# Fitting an antibody to the helical surface of Cmr5

A surface that mixes charged groups with small nonpolar patches poses two chemical problems. A binder has to offer partners to the polar groups it takes out of water, and it has to fit closely against the hydrocarbon and exposed backbone beside them. The site studied here, on the CRISPR type III-B/RAMP module-associated protein Cmr5 from Dethiosulfovibrio, posed both, with acidic, basic, aromatic and glycine residues spread over helices and loops.

Target sequence: MTVTREQCFAQRAFKAVSDRIDGFGGSDRDKKLKEYKSFVRSFPALIQSCGLAQALAFAISKNHGDVVEDLMATLDHQGNSQDFQESVRTCQLRDYMRKSREAMDAAGWVKRYADGLIEDKE

Starting antibody Fv: VH: EVQLVESGGGLVQPGGSLRLSCAASGYILSKYETHWVRQAPGKGLEWIGGIVLKFEIKIFSPKFKGRFTISADTSKNTAYLQMNSLRAEDTAVYYCARKDLQELSVYWGQGTLVTVSS VL: DIQMTQSPSSLSASVGDRVTITCRASSSHYRNYFHWYQQKPGKAPKLLIYSDSYLQSGVPSRFSGSRSGTDFTLTISSLQPEDFATYYCQQLASPYTFGQGTKVEIK

The two are predicted to dock like this:
């Protein structure tokens, strides 16, 4: 049975975001949820405007390695964040453009589930 | 006040089918995850599956996929567990639970007993 | 799938004792966060500890959770009469699974 790429992204993004939300805890949980949702909401547009390599570096610099990990889970990328970032920095232009388009689509699904699963408190 | 009430349990013969209901009150069912968990007499908790109505997503323990299905009727604010091809080892108290991802709270019903016996 | 091994299956202890219960994950592919539940006879489970180590609202501070590698530990520092119950761990990564439980009984 064959599923579409969009169905695969949807299934993997739902799992990644659900597992992320389950993992936030402590007295700052609401703040962590809000910060995650806020960054995830802007991330697809960041990829589109700055390119994937810069978007990944920016995410790490803002302590959003969690968003990078959830993107990787949605893409079903094998390996760690460092390997993913290196593959993006070193691939040929054709592959970079394809990876950027796929990442933007996958980030869109992460955004959709974060919007739906995390309530705004005001 | 948040309440979940399971119903539809009872005695059923092996090979039979049964549908359990989880009537929710005090909240809108479609805003939360609804999960089914069972507990055989004297045994531990076993997660069956859940439904996230907002996204029309169902997740299942691999053990139950194919024999059990989860559905809901938003107009009745009720979730359902359909159990088919029942066996003696399916004898258990069946709970529904509301999982709130925002607060990491879990509200449980009181459970309904299903007995599968000749 | 991640298998959960909870130990011990049962224990006998006296009021005031320190009690330790362990869950071990078979592997850590996911973010391996765990809940801990308390269940008394005839009652639904009650969430005690979420995300490895955080106390749920209203849970006494004698309960604590910790993690070391693949071992997740629930500790009751000074057992009280109301703590005699069965305790379950649950992994947070879907599919969600429970440990087999630990029954804490009066010695």
């Amino acid at each position: 049975m064959t599923v579409t790429r969009e169905q695969c992204f949807a299934q993997r993004a739902f799992k990644a975001v659900s597992d992320r939300i389950d993992g936030f805890g402590g007295s700052d949980r609401d703040k962590k949820l809000k910060e995650y949702k806020s960054f995830v909401r802007s991330f697809p547009a960041l990829i589109q405007s700055c390119g994937l390599a810069q978007a990944l570096a920016f995410a790490i610099s803002k302590n959003h390695g969690d968003v990078v990990e959830d993107l990787m889970a949605t893409l079903d990328h094998q390996g760690n964040s460092q390997d993913f970032q290196e593959s993006v920095r070193t691939c040929q232009l054709r592959d970079y453009m394809r990876k950027s388009r796929e990442a933007m689509d996958a980030a869109g699904w992460v955004k959709r589930y974060a919007d739906g699963l995390i309530e705004d408190k005001e | 006040e948040v309440q979940l009430v399971e119903s539809g349990g009872g005695l059923v013969q092996p090979g039979g089918s049964l549908r359990l209901s989880c009537a929710a009150s005090g909240y809108i069912l479609s805003k939360y995850e609804t999960h089914w968990v069972r507990q055989a007499p004297g045994k531990g908790l076993e997660w069956i599956g859940g439904i996230v109505l907002k996204f029309e997503i169902k997740i299942f323990s691999p053990k139950f996929k194919g024999r059990f299905t989860i559905s809901a009727d938003t107009s009745k604010n009720t979730a359902y567990l359909q159990m088919n091809s029942l066996r003696a080892e399916d004898t258990a108290v069946y709970y529904c639970a509301r999982k709130d991802l925002q607060e990491l709270s879990v509200y449980w019903g009181q459970g309904t007993l299903v007995t599968v016996s000749s | 799938d991640i298998q959960m091994t909870q130990s011990p299956s049962s224990l006998s202890a006296s009021v005031g004792d320190r009690v330790t219960i362990t869950c071990r994950a078979s592997s850590s592919h996911y973010r391996n966060y765990f809940h801990w539940y308390q269940q008394k006879p005839g009652k639904a489970p009650k969430l005690l500890i979420y995300s490895d180590s955080y106390l749920q609202s209203g849970v006494p501070s004698r309960f604590s959770g910790s993690r070391s590698g693949t071992d997740f530990t629930l500790t009751i520092s000074s057992l009280q009469p109301e703590d005699f119950a069965t305790y379950y761990c649950q992994q947070l990564a879907s599919p969600y699974t429970f440990g087999q439980g630990t029954k804490v009984e009066i010695k």

All structures and changes in binding described here were computed, and none was measured. H: and L: mark the binder's heavy and light chains, while residues without a prefix belong to the target. Numbering is sequential along each chain and follows no antibody scheme. Each variant was built on the best design so far, called the reference, and compared with it.

## CDR-L1 and the heavy-chain loops

Introduced into CDR-L1, L:Y30A + L:R31K lowered the predicted affinity. In the starting design, L:Y30 had no steady contact, whereas L:R31 formed a salt bridge with D70, hydrogen-bonded to the backbone of A16 and lay against R20 despite their like charges. Lysine keeps the charge but lacks arginine's flat guanidinium group, which may have mattered. However, the variant could not be placed reliably on the target, and the effects of the two changes could not be separated.

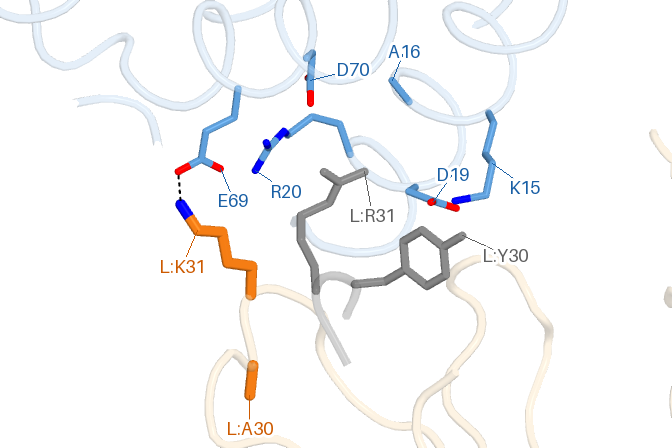
L:Y30A + L:R31K near A16, R20 and D70, with old side chains in gray, new ones in orange and target residues in blue. Only one of the repeated predictions is pictured each time, with dashes for its possible hydrogen bonds; the text follows the consensus of the predictions, so the two can differ.

In a word, the prediction for H:K54S + H:L104V was worse, and by a wide margin. H:K54 in CDR-H2 had hydrogen-bonded to the backbone of G116, and H:L104 in CDR-H3 had rested against R29. Both side chains became shorter, and no dependable model of the complex emerged, so this variant alone could not show which change was costly.

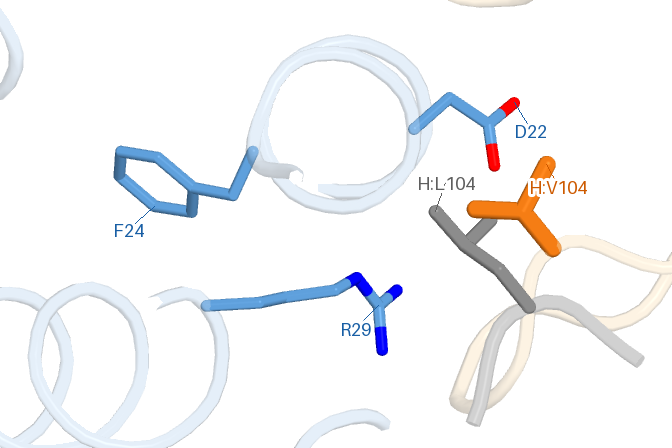
H:L104V beside D22, F24 and R29.

In the modelled complex, L:R31V was an affinity-reducing change. Its binding geometry was uncertain, but a short, nonpolar valine cannot reproduce arginine's side-chain bonds to D70 and A16. Because this change came alone, it suggested that the position benefited from reach and a polar tip.

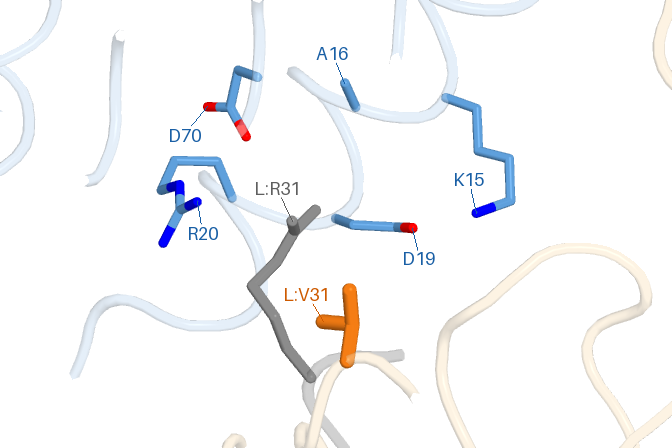
L:R31V among A16, D19, R20 and D70.

In the calculations, H:K54S bound far less favorably than the reference. This change was therefore enough to cause a large loss without H:L104V. Serine was probably too short to reach the G116 backbone as lysine had, although there was no trustworthy structure to confirm it. The starting design remained the reference.

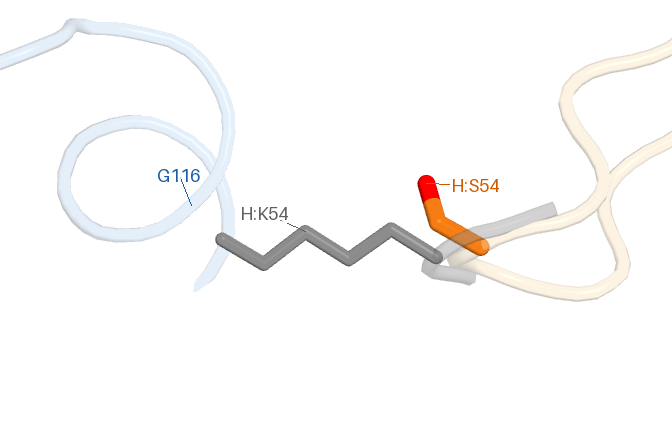
H:K54S next to G116.

## CDR-H3 against S18 and D22

As for H:L101H + H:L104V, the variant was predicted to bind more tightly. H:L101 had touched I21 and made a backbone hydrogen bond to R29. Histidine kept both interactions, packed against S18 and added hydrogen bonds to S18 and D22. H:V104 still met R29, and H:Q102 gained contact with K121.

An imidazole ring can both pack and hydrogen-bond, which plausibly suited this partly polar stretch of helix, although neither change was tested alone. Both were carried forward in the new reference.

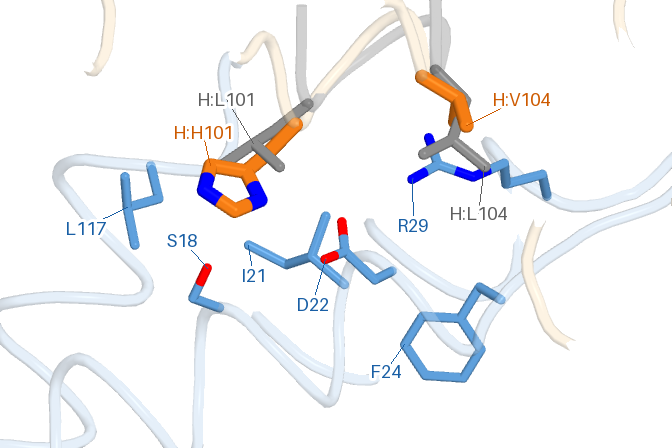
H:L101H + H:L104V with S18, I21, D22 and R29.

The computed verdict on H:K99H was probably no real difference in affinity. Lysine's salt bridge with D22 gave way to a glancing contact from histidine. Meanwhile, H:H101 packed against D22, and L:R31 gained packing and a backbone hydrogen bond at A16. These additions may have offset the lost charge pair. The reference kept its lysine.

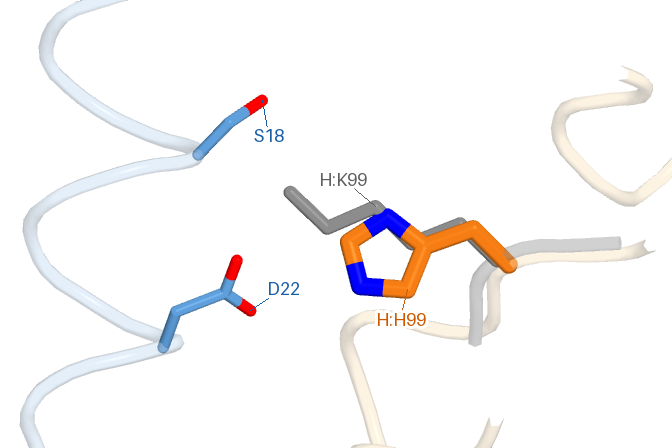
H:K99H beside S18 and D22.

## CDR-H2 and the light-chain loops

Introducing H:V52I + H:F55S into CDR-H2 severely compromised the predicted affinity. H:V52 had touched F14, while H:F55 had covered Y113, G116 and L117. The variant yielded no reliable pose. Serine may have left that largely nonpolar patch uncovered, isoleucine may have crowded F14, or both may have contributed.

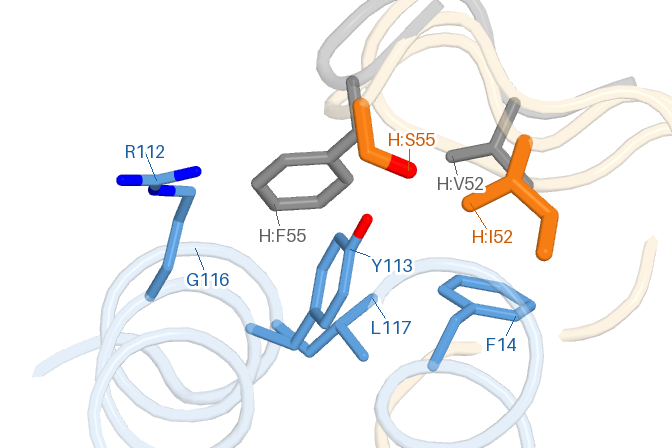
H:V52I + H:F55S laid onto the earlier design's pose, near F14, Y113, G116 and L117.

Summed up briefly, the prediction for L:S51D + L:Y96R was much worse. In the reference, L:S51 in CDR-L2 hydrogen-bonded to the backbone of D22, and L:Y96 in CDR-L3 hydrogen-bonded to S18. Both neutral groups became charged. Aspartate near D22 could have been repelled, and arginine could have been costly to remove from water, but the model was too uncertain to distinguish these explanations.

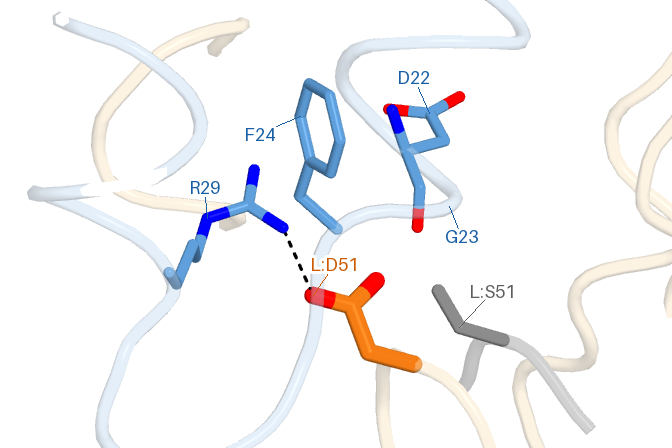
L:S51D near D22, G23, F24 and R29.

For the modelled complex, H:F55G + L:Y30F was a strongly affinity-reducing pair. Glycine removed the side chain that covered Y113, G116 and L117, and phenylalanine removed the hydroxyl of L:Y30, which in this reference hydrogen-bonded to D70. No convincing arrangement was found. The result was consistent with a need for nonpolar bulk at H:55, though again a second change confounded the comparison.

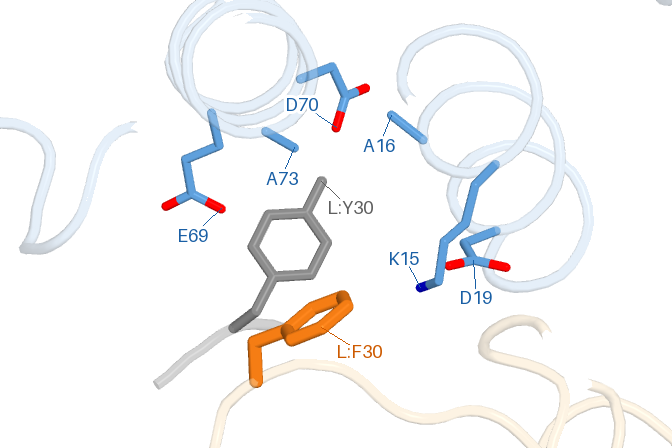
L:Y30F near E69, D70 and A73.

In the computed complex, L:Y30W + L:R31Y bound about as favorably as the reference. Tryptophan gave up the hydrogen bond to D70 and lay against E69 and A73. The new L:Y31 supplied its own hydrogen bond to D70, packed along A16, D19, R20, D70 and A73, and removed the positive charge beside R20. H:E33 also gained a hydrogen bond to S18.

Arginine was thus replaceable in this pairing, perhaps because tyrosine also offers reach and a polar tip. The broader contact brought no clear advantage, and the pair was not kept.

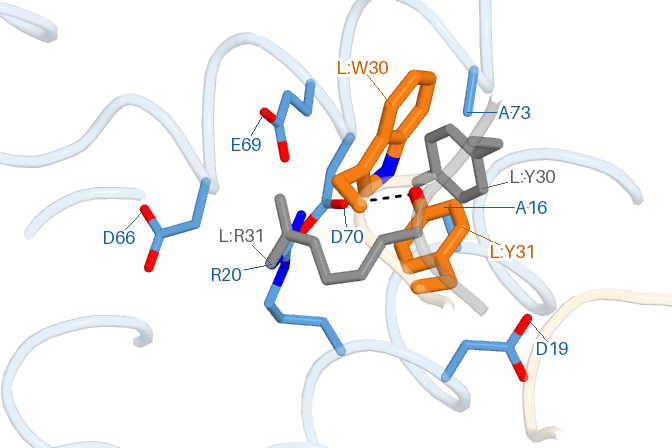
L:Y30W + L:R31Y with A16, D19, R20, E69, D70 and A73.

As for H:H101K + L:R31E, predicted binding was far looser. Lysine replaced the ring that had fitted against S18 and I21 and bonded to S18 and D22. Glutamate might have seemed a good partner for R20, but the acidic D19 and D70 were also nearby. Either change could have hurt, and the variant had no well-defined pose to inspect.

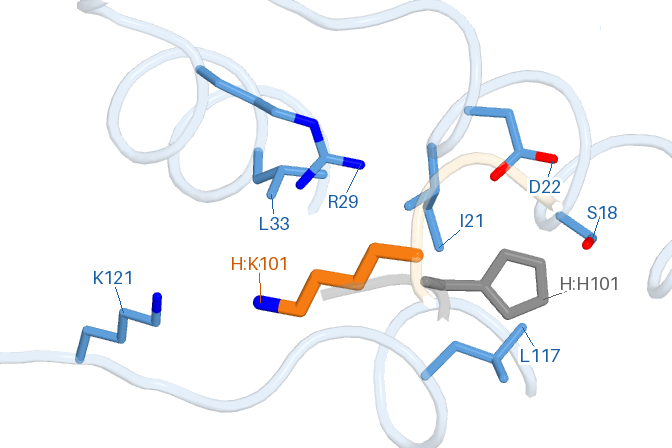
H:H101K laid onto the earlier design's pose, near S18, I21, D22 and R29.

## The stretch from Y113 to K121

The computed reading of H:Q102M in CDR-H3 was probably no real change in affinity. Glutamine had hydrogen-bonded to the backbone of E119 and touched K121. Methionine instead packed against the target's L33, I118 and E119, while its backbone bonded to R29. Exchanging polar for nonpolar contact appeared to be an even trade, and glutamine stayed.

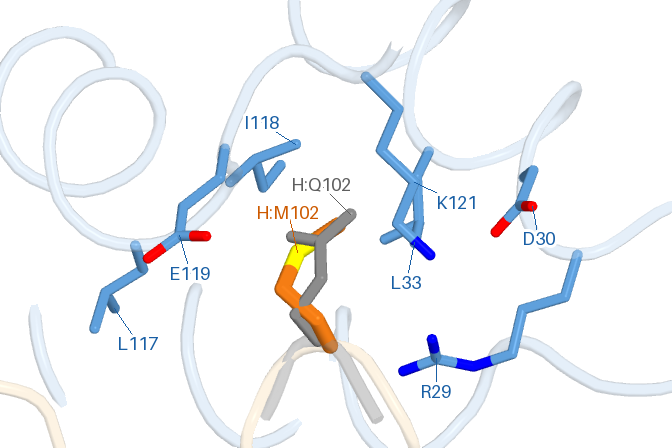
H:Q102M among the target's R29, L33, I118, E119 and K121.

Introduced alone, H:F55L improved the predicted affinity. Leucine covered Y113, G116 and L117, as phenylalanine had. Around it, H:I57 gained contact with A10 and Q11, and H:E33 hydrogen-bonded to S18. However, H:K54 lost its bond to G116, and K121 lost both its contact with H:Q102 and its salt bridge with H:E103.

A smaller side chain that was still hydrophobic may have let the loop settle differently. The result also cautioned against explaining the earlier H:K54S loss by the G116 bond alone, since that bond was dispensable here. H:F55L joined the reference.

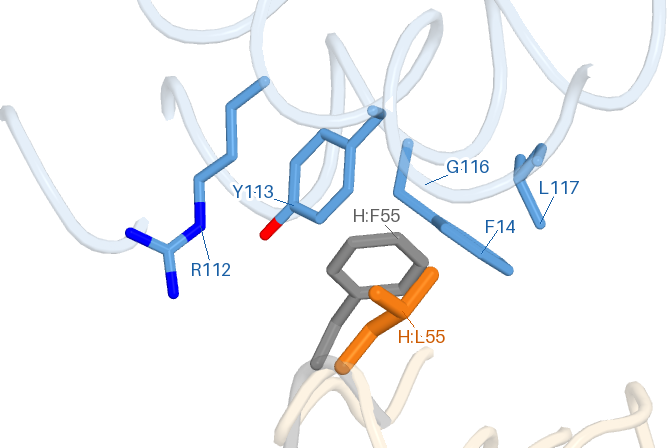
H:F55L against F14, Y113, G116 and L117.

## The helix from F14 to G23

In short, the prediction for H:K99Q was far worse. In this reference, H:K99 hydrogen-bonded to S18 as well as forming its salt bridge with D22. Glutamine can make hydrogen bonds but carries no charge. Losing the salt bridge was a plausible cause, although the variant could not be positioned with confidence.

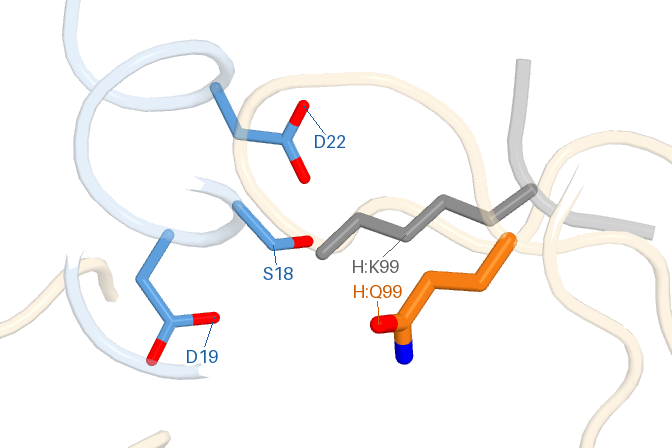
H:K99Q laid onto the earlier design's pose, beside S18, D19 and D22.

Within the modelled complex, H:K99N was a sharply affinity-reducing change. The short asparagine made no lasting contact with the target. The H:E33 bond to S18 also disappeared, along with the contacts of H:I57 with A10 and H:Q102 with E119.

Both amides therefore fared badly where histidine had been tolerated. Losing the salt bridge may have been affordable only when other contacts compensated, though histidine had also been tested on an earlier reference.

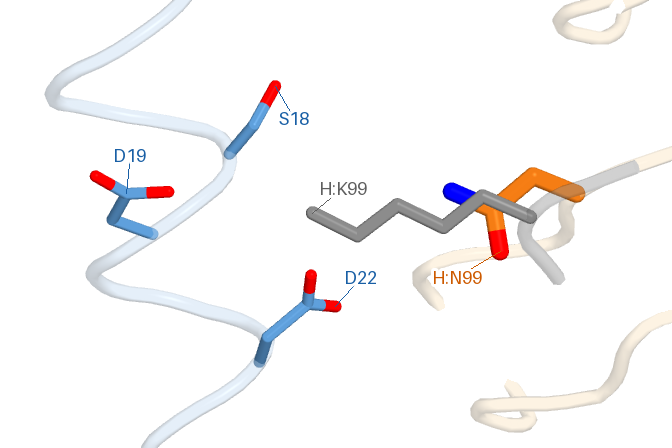
H:K99N beside S18, D19 and D22.

In the calculations, H:E33Y in CDR-H1 bound about as well as the reference. Glutamate had touched F14 and hydrogen-bonded to S18, whereas tyrosine kept only the F14 contact. That bond may have been worth little, or aromatic packing may have made up for it. The change was not carried forward.

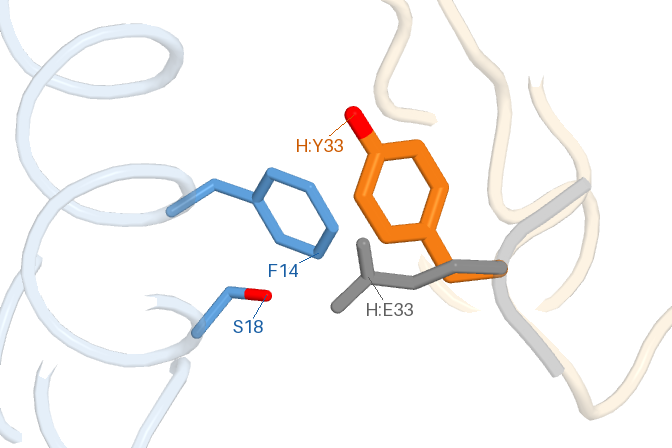
H:E33Y next to F14 and S18.

As for L:Y33F in CDR-L1, the variant was predicted to bind far more tightly. Tyrosine had touched only G23, whereas phenylalanine lay against D19, R20 and G23. Elsewhere, H:I59 gained contact with K15, and L:Y30 with N80. The two side chains differ only by a hydroxyl, so removing it probably let the ring sit closer to the helix without burying an unpartnered polar group. Even charged residues offer hydrocarbon surface for such packing. The change was kept.

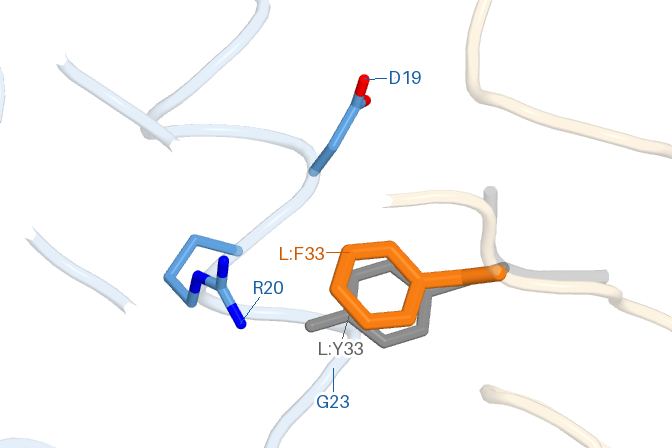
L:Y33F against D19, R20 and G23.

## The interface as a whole

The best design carried H:F55L + H:L101H + H:L104V + L:Y33F. It was predicted to bind far better than the starting antibody, and its interface was modelled with confidence.

Final sequence: VH: EVQLVESGGGLVQPGGSLRLSCAASGYILSKYETHWVRQAPGKGLEWIGGIVLKLEIKIFSPKFKGRFTISADTSKNTAYLQMNSLRAEDTAVYYCARKDHQEVSVYWGQGTLVTVSS VL: DIQMTQSPSSLSASVGDRVTITCRASSSHYRNFFHWYQQKPGKAPKLLIYSDSYLQSGVPSRFSGSRSGTDFTLTISSLQPEDFATYYCQQLASPYTFGQGTKVEIK

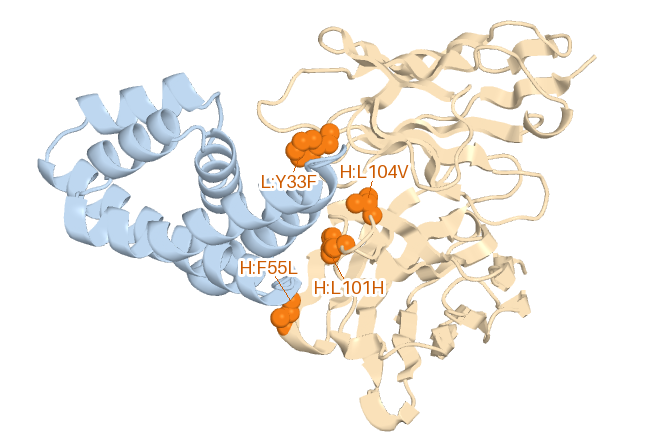
The whole final complex, with the target in pale blue, the binder in pale orange and the side chains that differ from the start as orange spheres.

The predictions favored a binder that combined polar partners and close packing along the helix from F14 to G23. At S18 and D22, this meant a long, positive lysine at H:99 and a hydrogen-bonding histidine ring at H:101, the latter accompanied by valine at H:104. Over D19, R20 and G23, it meant an aromatic ring without a hydroxyl at L:33. On either side, the predictions favored a medium-sized hydrophobic residue at H:55 against Y113, G116 and L117, lysine over serine at H:54, and a long side chain at L:31 able to bond with D70. H:33 and H:102 each tolerated a quite different residue.

The clearest changes to avoid were neutral amides at H:99, serine at H:54 and valine at L:31. With less certainty, because they came in pairs, the predictions also disfavored serine or glycine at H:55, new charges at L:51 and L:96, and lysine at H:101 together with glutamate at L:31.